A lone tyrosine, the only one in the chain, sits on a strand of PqqD, the coenzyme PQQ synthesis protein D from Nocardia. Beside that strand lies a helical surface that mixes phenylalanines with acidic side chains, and together they formed the site for a 112-residue nanobody. All structures and binding effects described here were predicted by computer, not measured in a laboratory.

Target sequence, possibly one domain of the protein: MTPKQLADISVALQPHAVCRRTTSGLTMLFDRAKGVMYELNESASAIVELLSTDPMPVGQIVDTLCAQFEAPSEEIAADVQVFVDDFLEAGMLKTS

Starting nanobody: EVQLVESGGGLVQAGGSLRLSCVASGIIEKNSTLAWYRQPPGNERDWVATIMANAKLYADSVKGRFTVSRDNAKNTLYLQMNSLEPEDTATYYCWDYRNRIWGQGTLVTVSS

In silico complex, binder last:
Amino acid sequence: MTPKQLADISVALQPHAVCRRTTSGLTMLFDRAKGVMYELNESASAIVELLSTDPMPVGQIVDTLCAQFEAPSEEIAADVQVFVDDFLEAGMLKTS
Amino acid sequence: EVQLVESGGGLVQAGGSLRLSCVASGIIEKNSTLAWYRQPPGNERDWVATIMANAKLYADSVKGRFTVSRDNAKNTLYLQMNSLEPEDTATYYCWDYRNRIWGQGTLVTVSS
């Protein structure tokens, strides 16, 4: 899936994916179906928090993080693409 | 053509610490998923920890005591092991999910 094609797709957390923010500000993502806990880094924590309430187009996720992290937009887009690919494969995300 | 070499194992007293390294001979992509496993004497390999591009995962038995990390510039995966217990005695292996290769292992022995 190319970055342009991904930008228009909305993603959501699966119902069994539960997030919890820690006191450090990072997010833990728990897979209730498999009993596995993911300790997320800063960018992945931000993505999961955006998705915690509603599905969101990937392009909107990228735009939101660009305002937050002040990194080059192409680096943020690449990080979001990796996150989406990895967690779709892990069964923690779905397209909507 | 990627080969993995573990090092840093040895004999340590209970409560001690060790840092294991796993160096790749080829280029490890910065987004690769890599893992540590261990094989206690006479037993099967057990999963210990995994590092993904944006996440880390730990087996319950090591959570809070072990930390996985990597240095992409050095093609190196690390396992920092603190508060070691005799039950941590094992040969430790690194695993590359993409290339499906194991290292040759490094022995950790924790004495009481």
């Amino acid at each position: 899936m190319t970055p342009k094609q991904l930008a228009d797709i909305s993603v959501a957390l699966q119902p069994h994916a539960v997030c919890r923010r820690t006191t450090s500000g990072l997010t833990m993502l728990f897979d209730r179906a498999k009993g596995v806990m993911y300790e997320l880094n800063e960018s992945a924590s931000a993505i999961v928090e955006l998705l915690s309430t509603d599905p969101m187009p990937v392009g909107q996720i990228v735009d939101t993080l660009c305002a937050q992290f002040e990194a080059p937009s192409e680096e943020i887009a690449a990080d979001v693409q990796v996150f989406v690919d990895d967690f779709l494969e892990a069964g923690m995300l779905k397209t909507s | 053509e990627v080969q993995l070499v573990e090092s840093g194992g040895g004999l340590v007293q209970a409560g001690g610490s060790l840092r294991l390294s796993c160096v790749a001979s080829g280029i490890i992509e910065k987004n690769s998923t890599l893992a540590w496993y261990r094989q206690p004497p006479g037993n099967e390999r057990d999963w210990v920890a995994t590092i993904m591009a944006n996440a880390k995962l730990y087996a319950d038995s090591v959570k809070g005591r072990f930390t996985v990390s990597r240095d992409n510039a050095k093609n190196t995966l690390y396992l920092q092991m603190n508060s070691l217990e005799p039950e941590d005695t094992a040969t430790y292996y690194c695993w590359d999910y993409r290339n499906r290769i194991w290292g040759q292992g490094t022995l950790v022995t924790v004495s009481s």

Residues are numbered sequentially along each chain, without an antibody numbering scheme. At the start, the binder relied mostly on CDR2, which ran alongside the target's strand. Binder Asn54 and Lys56 made backbone hydrogen bonds with target Asn41 and Glu39, while binder Met52, Ala55 and Leu57 surrounded that tyrosine, Tyr38. A script chose the edits, all in the binder, and each trial was built on and compared with the running best.

## Trial 1: Leu57Phe

Leu57Phe gave a worse predicted binder. The CDR2 leucine had rested against target Val36 and Tyr38, but the nanobody now adopted a different pose, with the phenylalanine against target Ala7 and Ile9. The rigid ring may have fitted the original spot poorly. The starting design remained the running best.

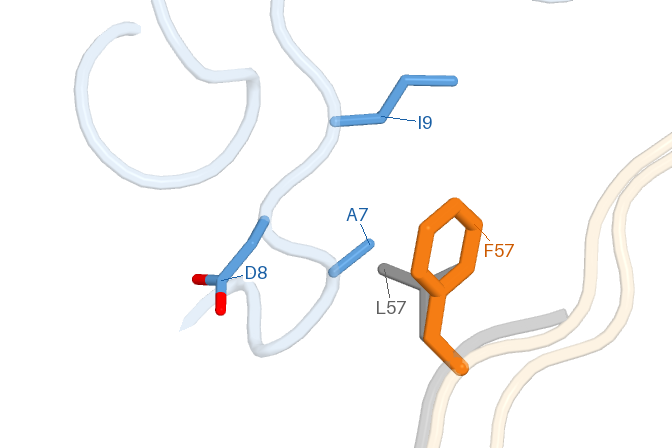
Leu57Phe near target Ala7, Asp8 and Ile9, with the old binder laid onto the new pose, the old side chain gray, the new one orange and target residues blue. In every panel, a dashed line is a polar contact in that particular model; only those that persist from model to model count as bonds in the text.

## Trial 2: Leu57Glu/Tyr58Arg

Leu57Glu/Tyr58Arg appeared to impair predicted binding severely. Leu57 had covered target Val36 and Tyr38, and Tyr58 had leaned on target Glu39; the variant could not be placed reliably. Putting a charge against a hydrophobic patch may have been costly, but neither edit was tested alone. Both were dropped.

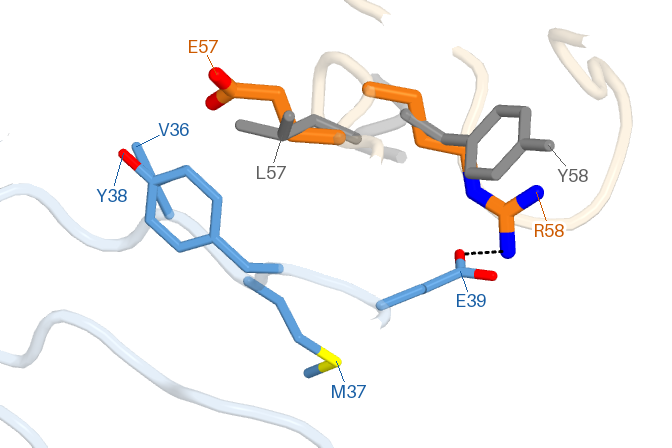
Leu57Glu/Tyr58Arg beside target Val36, Met37, Tyr38 and Glu39.

## Trial 3: Asn31Leu/Ala55Val

The Asn31Leu/Ala55Val mutant was classed as strongly affinity-reducing in the prediction. Asn31, in CDR1, had touched target Val82, and Ala55 had sat against target Tyr38. No dependable pose emerged. A branched valine might have crowded the strand, though the leucine could also have been responsible. Neither was kept.

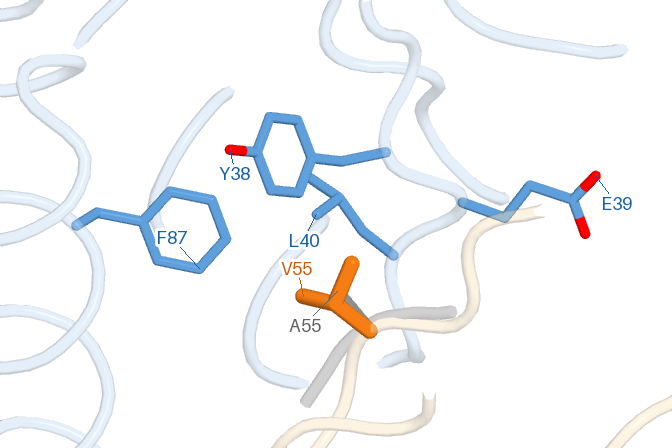
Ala55Val near target Tyr38, Glu39, Leu40 and Phe87, with the variant laid onto the earlier pose.

## Trial 4: Tyr58Ile

Following Tyr58Ile, predicted binding was essentially unaltered. Isoleucine only grazed target Glu39, where the tyrosine had made fuller contact, while binder Ala55 picked up target Phe87. The loss and gain may have offset each other. Tyr58 stayed.

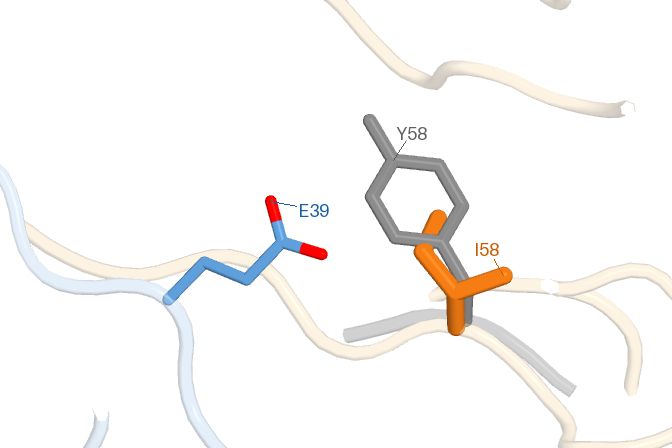
Tyr58Ile next to target Glu39.

## Trial 5: Lys56Ser

In the Lys56Ser variant, predicted recognition of the target was far poorer than in the running best. This CDR2 lysine had made a backbone hydrogen bond with target Glu39, and without it the pose became uncertain. Serine can make the same bond, so the contacts do not explain the loss; the lysine's charge may have suited the acidic neighborhood. It was retained.

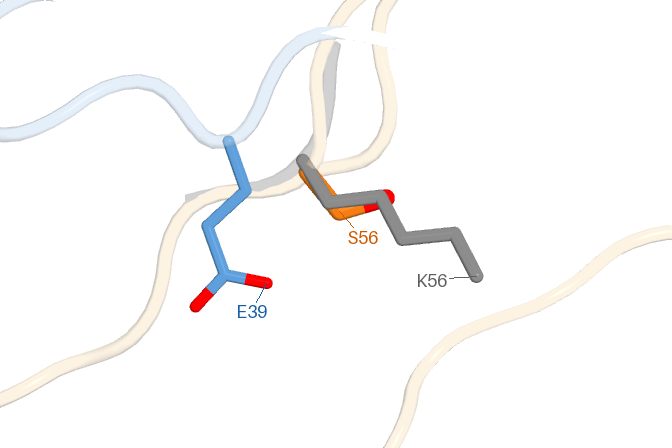
Lys56Ser near target Glu39, with the variant laid onto the earlier pose.

## Trial 6: Tyr97Lys

Tyr97Lys gave a better predicted binder. The CDR3 tyrosine had no consistent contact with the target, whereas lysine formed a salt bridge with target Glu89. A long, flexible side chain with a positive tip suits a carboxylate on a helix, and this pairing probably explained the gain. The variant became the running best.

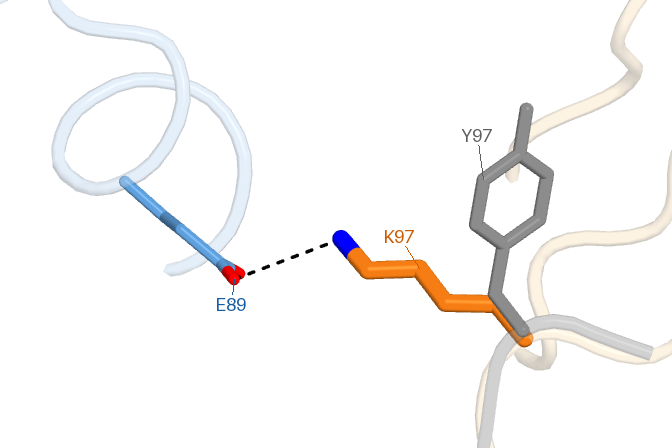
Tyr97Lys with target Glu89.

## Trial 7: Asn54Gln/Leu57Ala

Asn54Gln/Leu57Ala appeared to improve predicted binding. Asn54 had engaged only target Asn41. Glutamine, one carbon longer, kept the backbone bond there and traded the other hydrogen bond to Asn41 for bonds to target Ser43 and the backbone of Asp79 and Phe83. It also lay against Phe83.

Ala57 still touched target Tyr38 but released Val36, which binder framework residue Trp47 took up. Binder Tyr58 gained a backbone bond with target Met37, Ala55 shifted from Tyr38 to Leu40, and Asn31 lost Val82. The longer amide and smaller side chain may together have let CDR2 settle more fully along the strand. Their shares could not be separated, and both were carried forward.

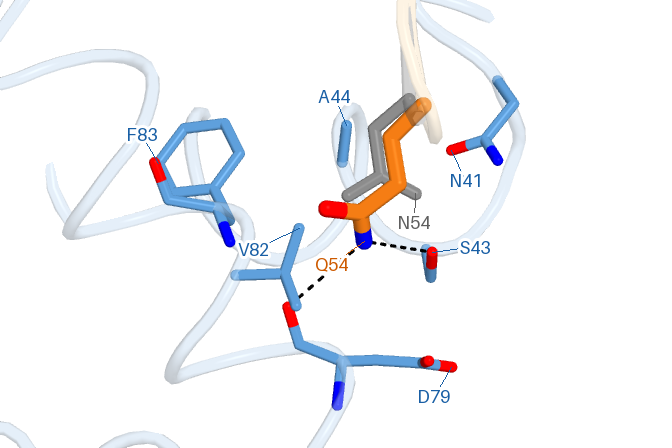
Asn54Gln among target Asn41, Ser43, Asp79 and Phe83.

## Trial 8: Ala53Ile/Ala57Tyr

The Ala53Ile/Ala57Tyr mutant was predicted to be strongly affinity-reducing. Ala53 had only brushed the target, and isoleucine made firmer contact with target Val82. Tyr57 covered target Val36 as well as Tyr38, and Ala55 regained Tyr38. However, binder Trp47 lost Val36, and Tyr58 lost both its backbone bond and its packing with target Met37. Bulk at 57 may have pried the strands apart, although Ile53 could have contributed. The pair was discarded.

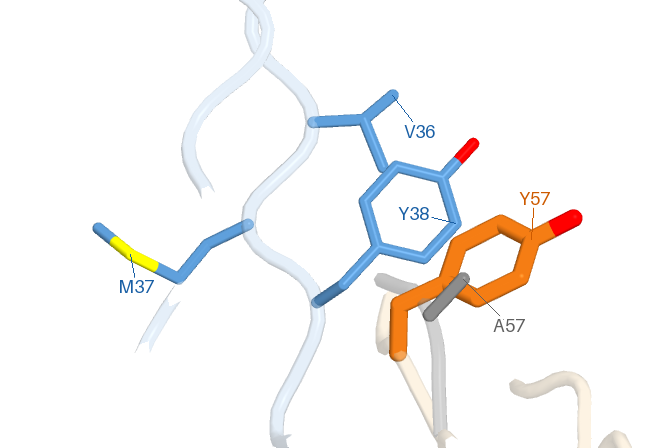
Ala57Tyr beside target Val36, Met37 and Tyr38.

## Trial 9: Gln54Tyr/Ala55Phe

Following Gln54Tyr/Ala55Phe, predicted binding was sharply reduced. Gln54 had supplied a hydrogen-bond network, and Ala55 had nestled against target Leu40 and Phe87. With rings at both positions, no trustworthy pose was found, perhaps because this part of CDR2 had too little room. The running best stood.

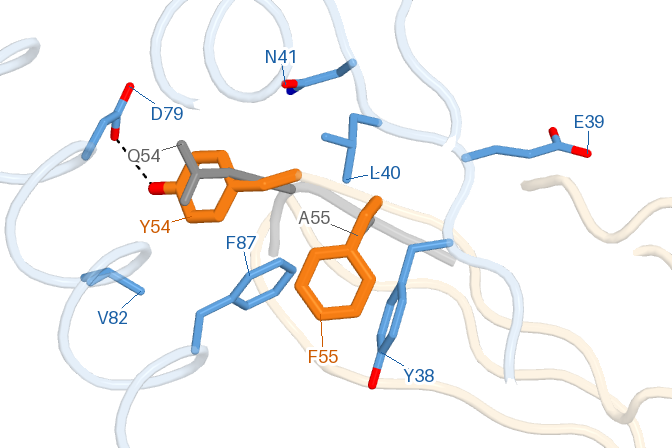
Gln54Tyr/Ala55Phe near target Tyr38, Leu40, Asn41, Val82 and Phe87.

## Trial 10: Gln54Arg/Ala59Phe

In the Gln54Arg/Ala59Phe variant, modelled recognition was far poorer than in the running best. Arginine held on to target Asn41 and formed a salt bridge with Asp79, but gave up glutamine's bonds to Ser43 and the helix backbone, along with the Phe83 contact. Position 59 remained marginal, skimming target Gly35 and now Lys34. The salt bridge seemingly could not compensate, though Phe59 may have carried its own cost. Neither edit was adopted.

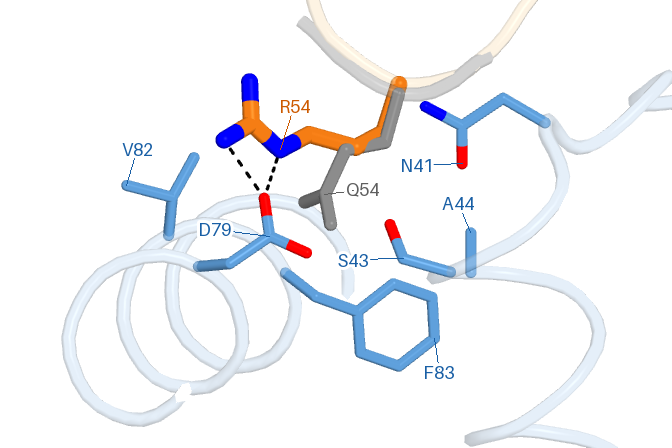
Gln54Arg among target Asn41, Ser43, Asp79 and Phe83.

## Trial 11: Tyr58Gln

Tyr58Gln gave a worse predicted binder. Tyrosine had lain across target Met37 and Glu39 and made a backbone bond with Met37; glutamine scarcely reached either. Binder Asn31 regained target Val82, but framework Asp60 lost its backbone bond and packing with target Gly35, and Lys63 lost Met37. A flexible polar side chain probably supported this end of the interface less well. Tyr58 stayed.

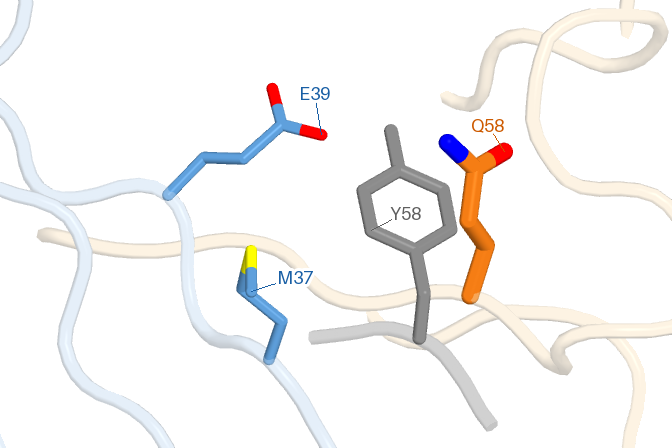
Tyr58Gln beside target Met37 and Glu39.

## Trial 12: Arg98Ala

Arg98Ala appeared to have no real effect on predicted binding. Neither side chain at this CDR3 position engaged the target consistently. Despite being next to Lys97, the arginine's charge seemed to contribute little. The running best was unchanged.

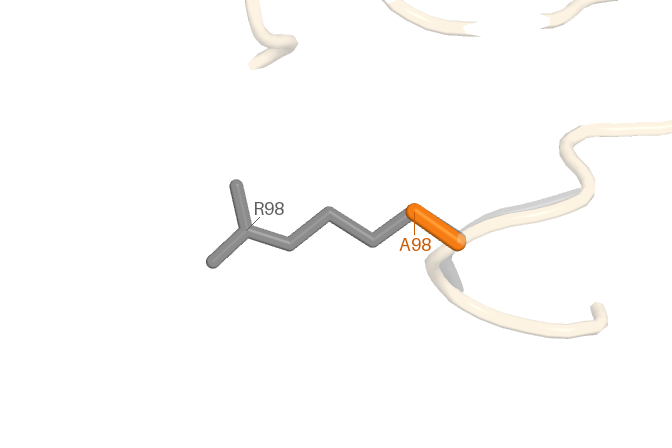
Arg98Ala, with no target residue close enough to be drawn.

## Trial 13: Met52His

The Met52His mutant was classed as strongly affinity-reducing by the prediction. This CDR2 methionine had spanned target Tyr38, Asp86 and Phe87, linking strand and helix. Histidine made only glancing contact with the first two and lost Phe87, though binder Gln54 gained packing against target Asp79. A shorter, more polar side chain probably could not fill the space between the aromatic rings. Met52 was retained.

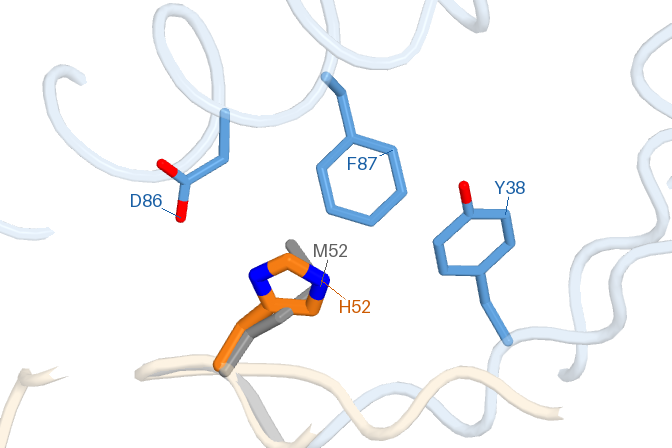
Met52His near target Tyr38, Asp86 and Phe87.

## Trial 14: Tyr58Phe

Following Tyr58Phe, predicted binding was about the same. Phenylalanine preserved the backbone bond with target Met37 and the packing against Met37 and Glu39. The hydroxyl therefore looked dispensable. Alongside the tolerated isoleucine and the less favorable glutamine, this suggested that hydrophobic bulk mattered here. The edit was not carried forward.

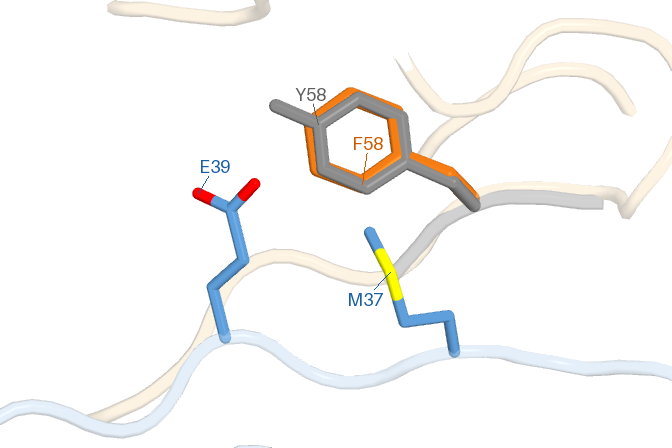
Tyr58Phe beside target Met37 and Glu39.

## Trial 15: Gln54Ile/Lys97Tyr

In the Gln54Ile/Lys97Tyr variant, predicted recognition fell far below that of the running best. Isoleucine kept the backbone bond with target Asn41 and touched Ala44, Val82, Phe83 and Phe87, but could not make glutamine's side-chain hydrogen bonds. Binder Met52 lost Phe87. Restoring Tyr97 also removed the salt bridge with target Glu89, undoing an earlier gain, so isoleucine could not take all the blame. Both were dropped.

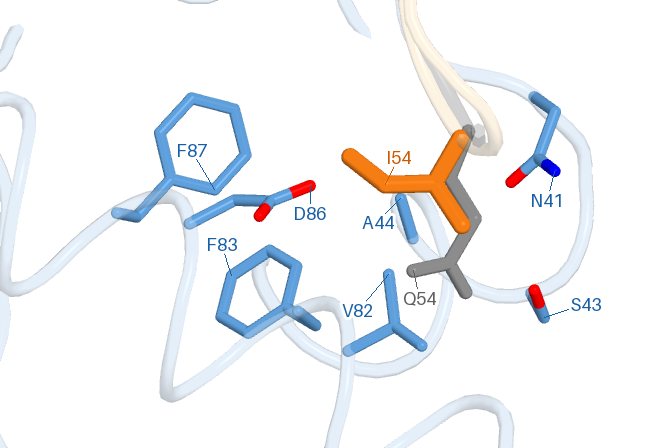
Gln54Ile among target Asn41, Ala44, Val82, Phe83 and Phe87.

## Trial 16: Gln54Tyr/Tyr58Lys

Gln54Tyr/Tyr58Lys gave a much worse predicted binder. Tyr54 spread over target Ala44, Val82, Phe83, Asp86 and Phe87 and hydrogen-bonded to Asp86, abandoning glutamine's bonds to Ser43 and the helix backbone. Lys58 stayed paired with target Met37 and formed a salt bridge with Glu39. Meanwhile, binder Met52 lost Asp86 and Phe87, suggesting that the new ring competed for its space. The new contacts apparently did not repay those losses, and the pair was set aside.

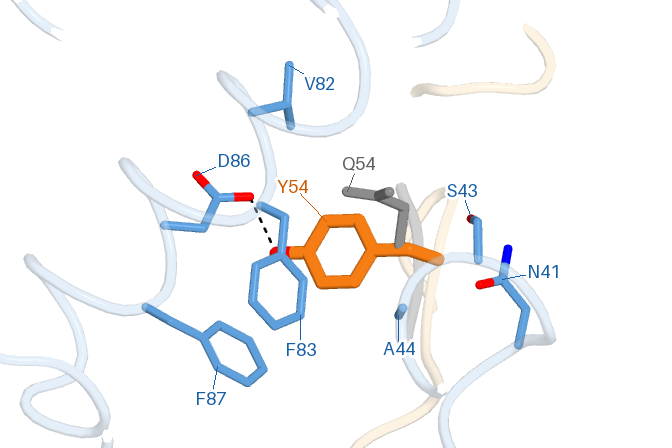
Gln54Tyr among target Asn41, Val82, Phe83, Asp86 and Phe87.

## Trial 17: Met52Asn/Gln54Leu

Met52Asn/Gln54Leu appeared to weaken predicted binding greatly. Asn52 hydrogen-bonded to target Asp86 but surrendered methionine's contacts with Tyr38 and Phe87. Leu54 kept the backbone bond with target Asn41 and met Val82 and Phe83, without glutamine's other bonds. The backbone of binder Ala53 gained a bond to Asn41. The pair put a polar group in a hydrophobic spot and the reverse, and either swap could have hurt. Neither was kept.

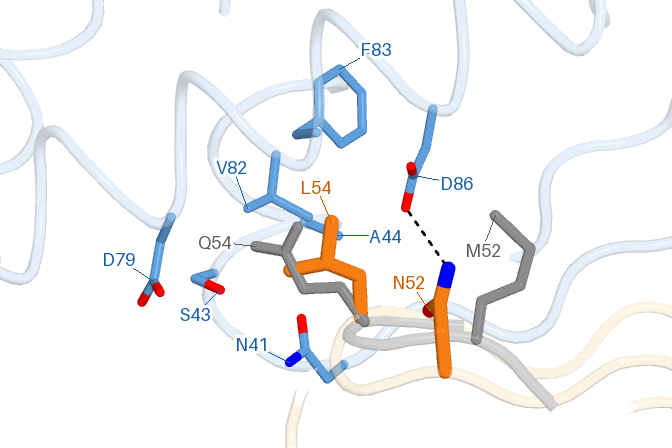
Met52Asn/Gln54Leu near target Asn41, Ser43, Val82, Phe83 and Asp86.

## Trial 18: Thr33Gln

The Thr33Gln mutant was predicted to be affinity-enhancing. The CDR1 threonine had no lasting contact, while glutamine reached just to target Asp86 and Glu89, and binder Asn31 recovered target Val82. A longer polar side chain may have suited this acidic face, but such light contacts only partly explain the gain. The variant became the running best.

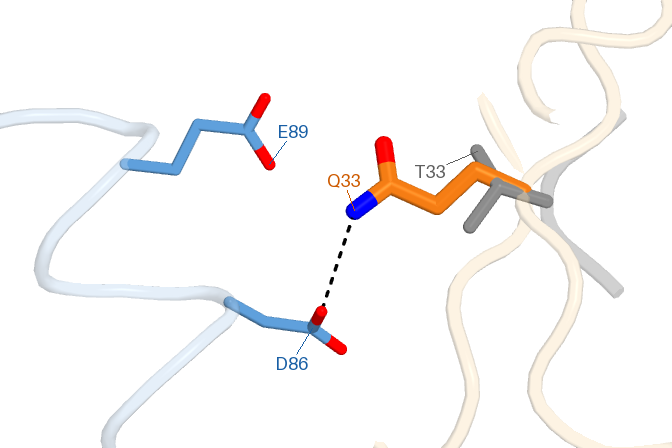
Thr33Gln near target Asp86 and Glu89.

## Trial 19: Ala55His/Ala57Leu

Following Ala55His/Ala57Leu, predicted binding was greatly reduced. The alanines had fitted against target Leu40 and Phe87, and against Tyr38, respectively; the variant had no reliable pose. Since leucine at 57 had been compatible with the starting pose, crowding by His55 was a plausible cause, though an unproven one. Both alanines stayed.

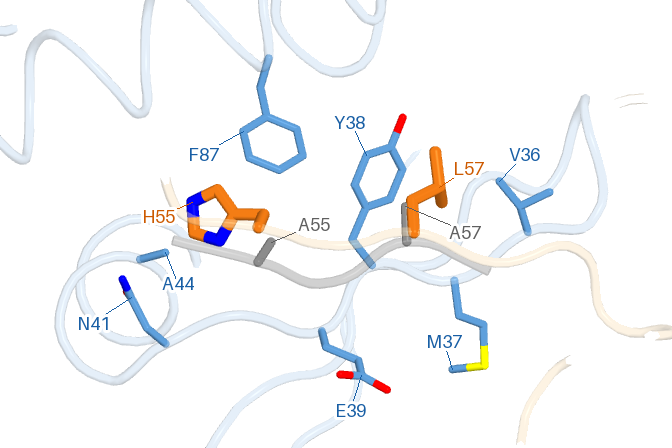
Ala55His/Ala57Leu near target Val36, Tyr38, Glu39 and Phe87.

## What the target wants

The overall best design came from trial 18 and carried Thr33Gln/Asn54Gln/Leu57Ala/Tyr97Lys. It was predicted to bind far better than the start, with a confidently modelled interface.

Final nanobody: EVQLVESGGGLVQAGGSLRLSCVASGIIEKNSQLAWYRQPPGNERDWVATIMAQAKAYADSVKGRFTVSRDNAKNTLYLQMNSLEPEDTATYYCWDKRNRIWGQGTLVTVSS

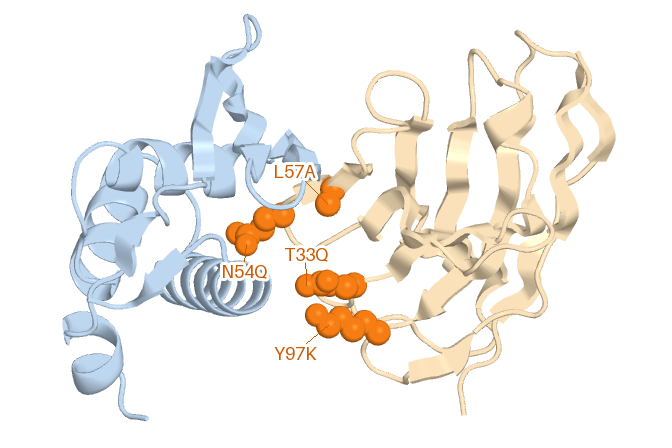
The final complex, with the target pale blue, the binder pale orange and side chains that differ from the start as orange spheres.

The predictions favored a binder whose backbone followed the target's strand, pairing Gln54, Lys56, Tyr58 and Asp60 with target Asn41, Glu39, Met37 and Gly35. Binder Trp47 and Lys63 flanked that pairing at target Val36 and Met37.

Among binder side chains, they favored a flexible hydrophobic methionine at 52 between target Tyr38 and Phe87, lysine at 56, and hydrophobic bulk at 58, where tyrosine and phenylalanine did equally well. They also favored glutamine at 54, bonding to target Ser43 and the helix backbone, and small alanines at 55 and 57, although that evidence came mostly from paired edits. On the acidic helix, the preferred partners were Lys97 for target Glu89 and Gln33 close by.

The predictions argued against shorter polar residues at 52, serine at 56, glutamine at 58, rings at 57 and anything larger at 55. New hydrophobic contacts or salt bridges did not rescue any variant that gave up the hydrogen bonds of Gln54.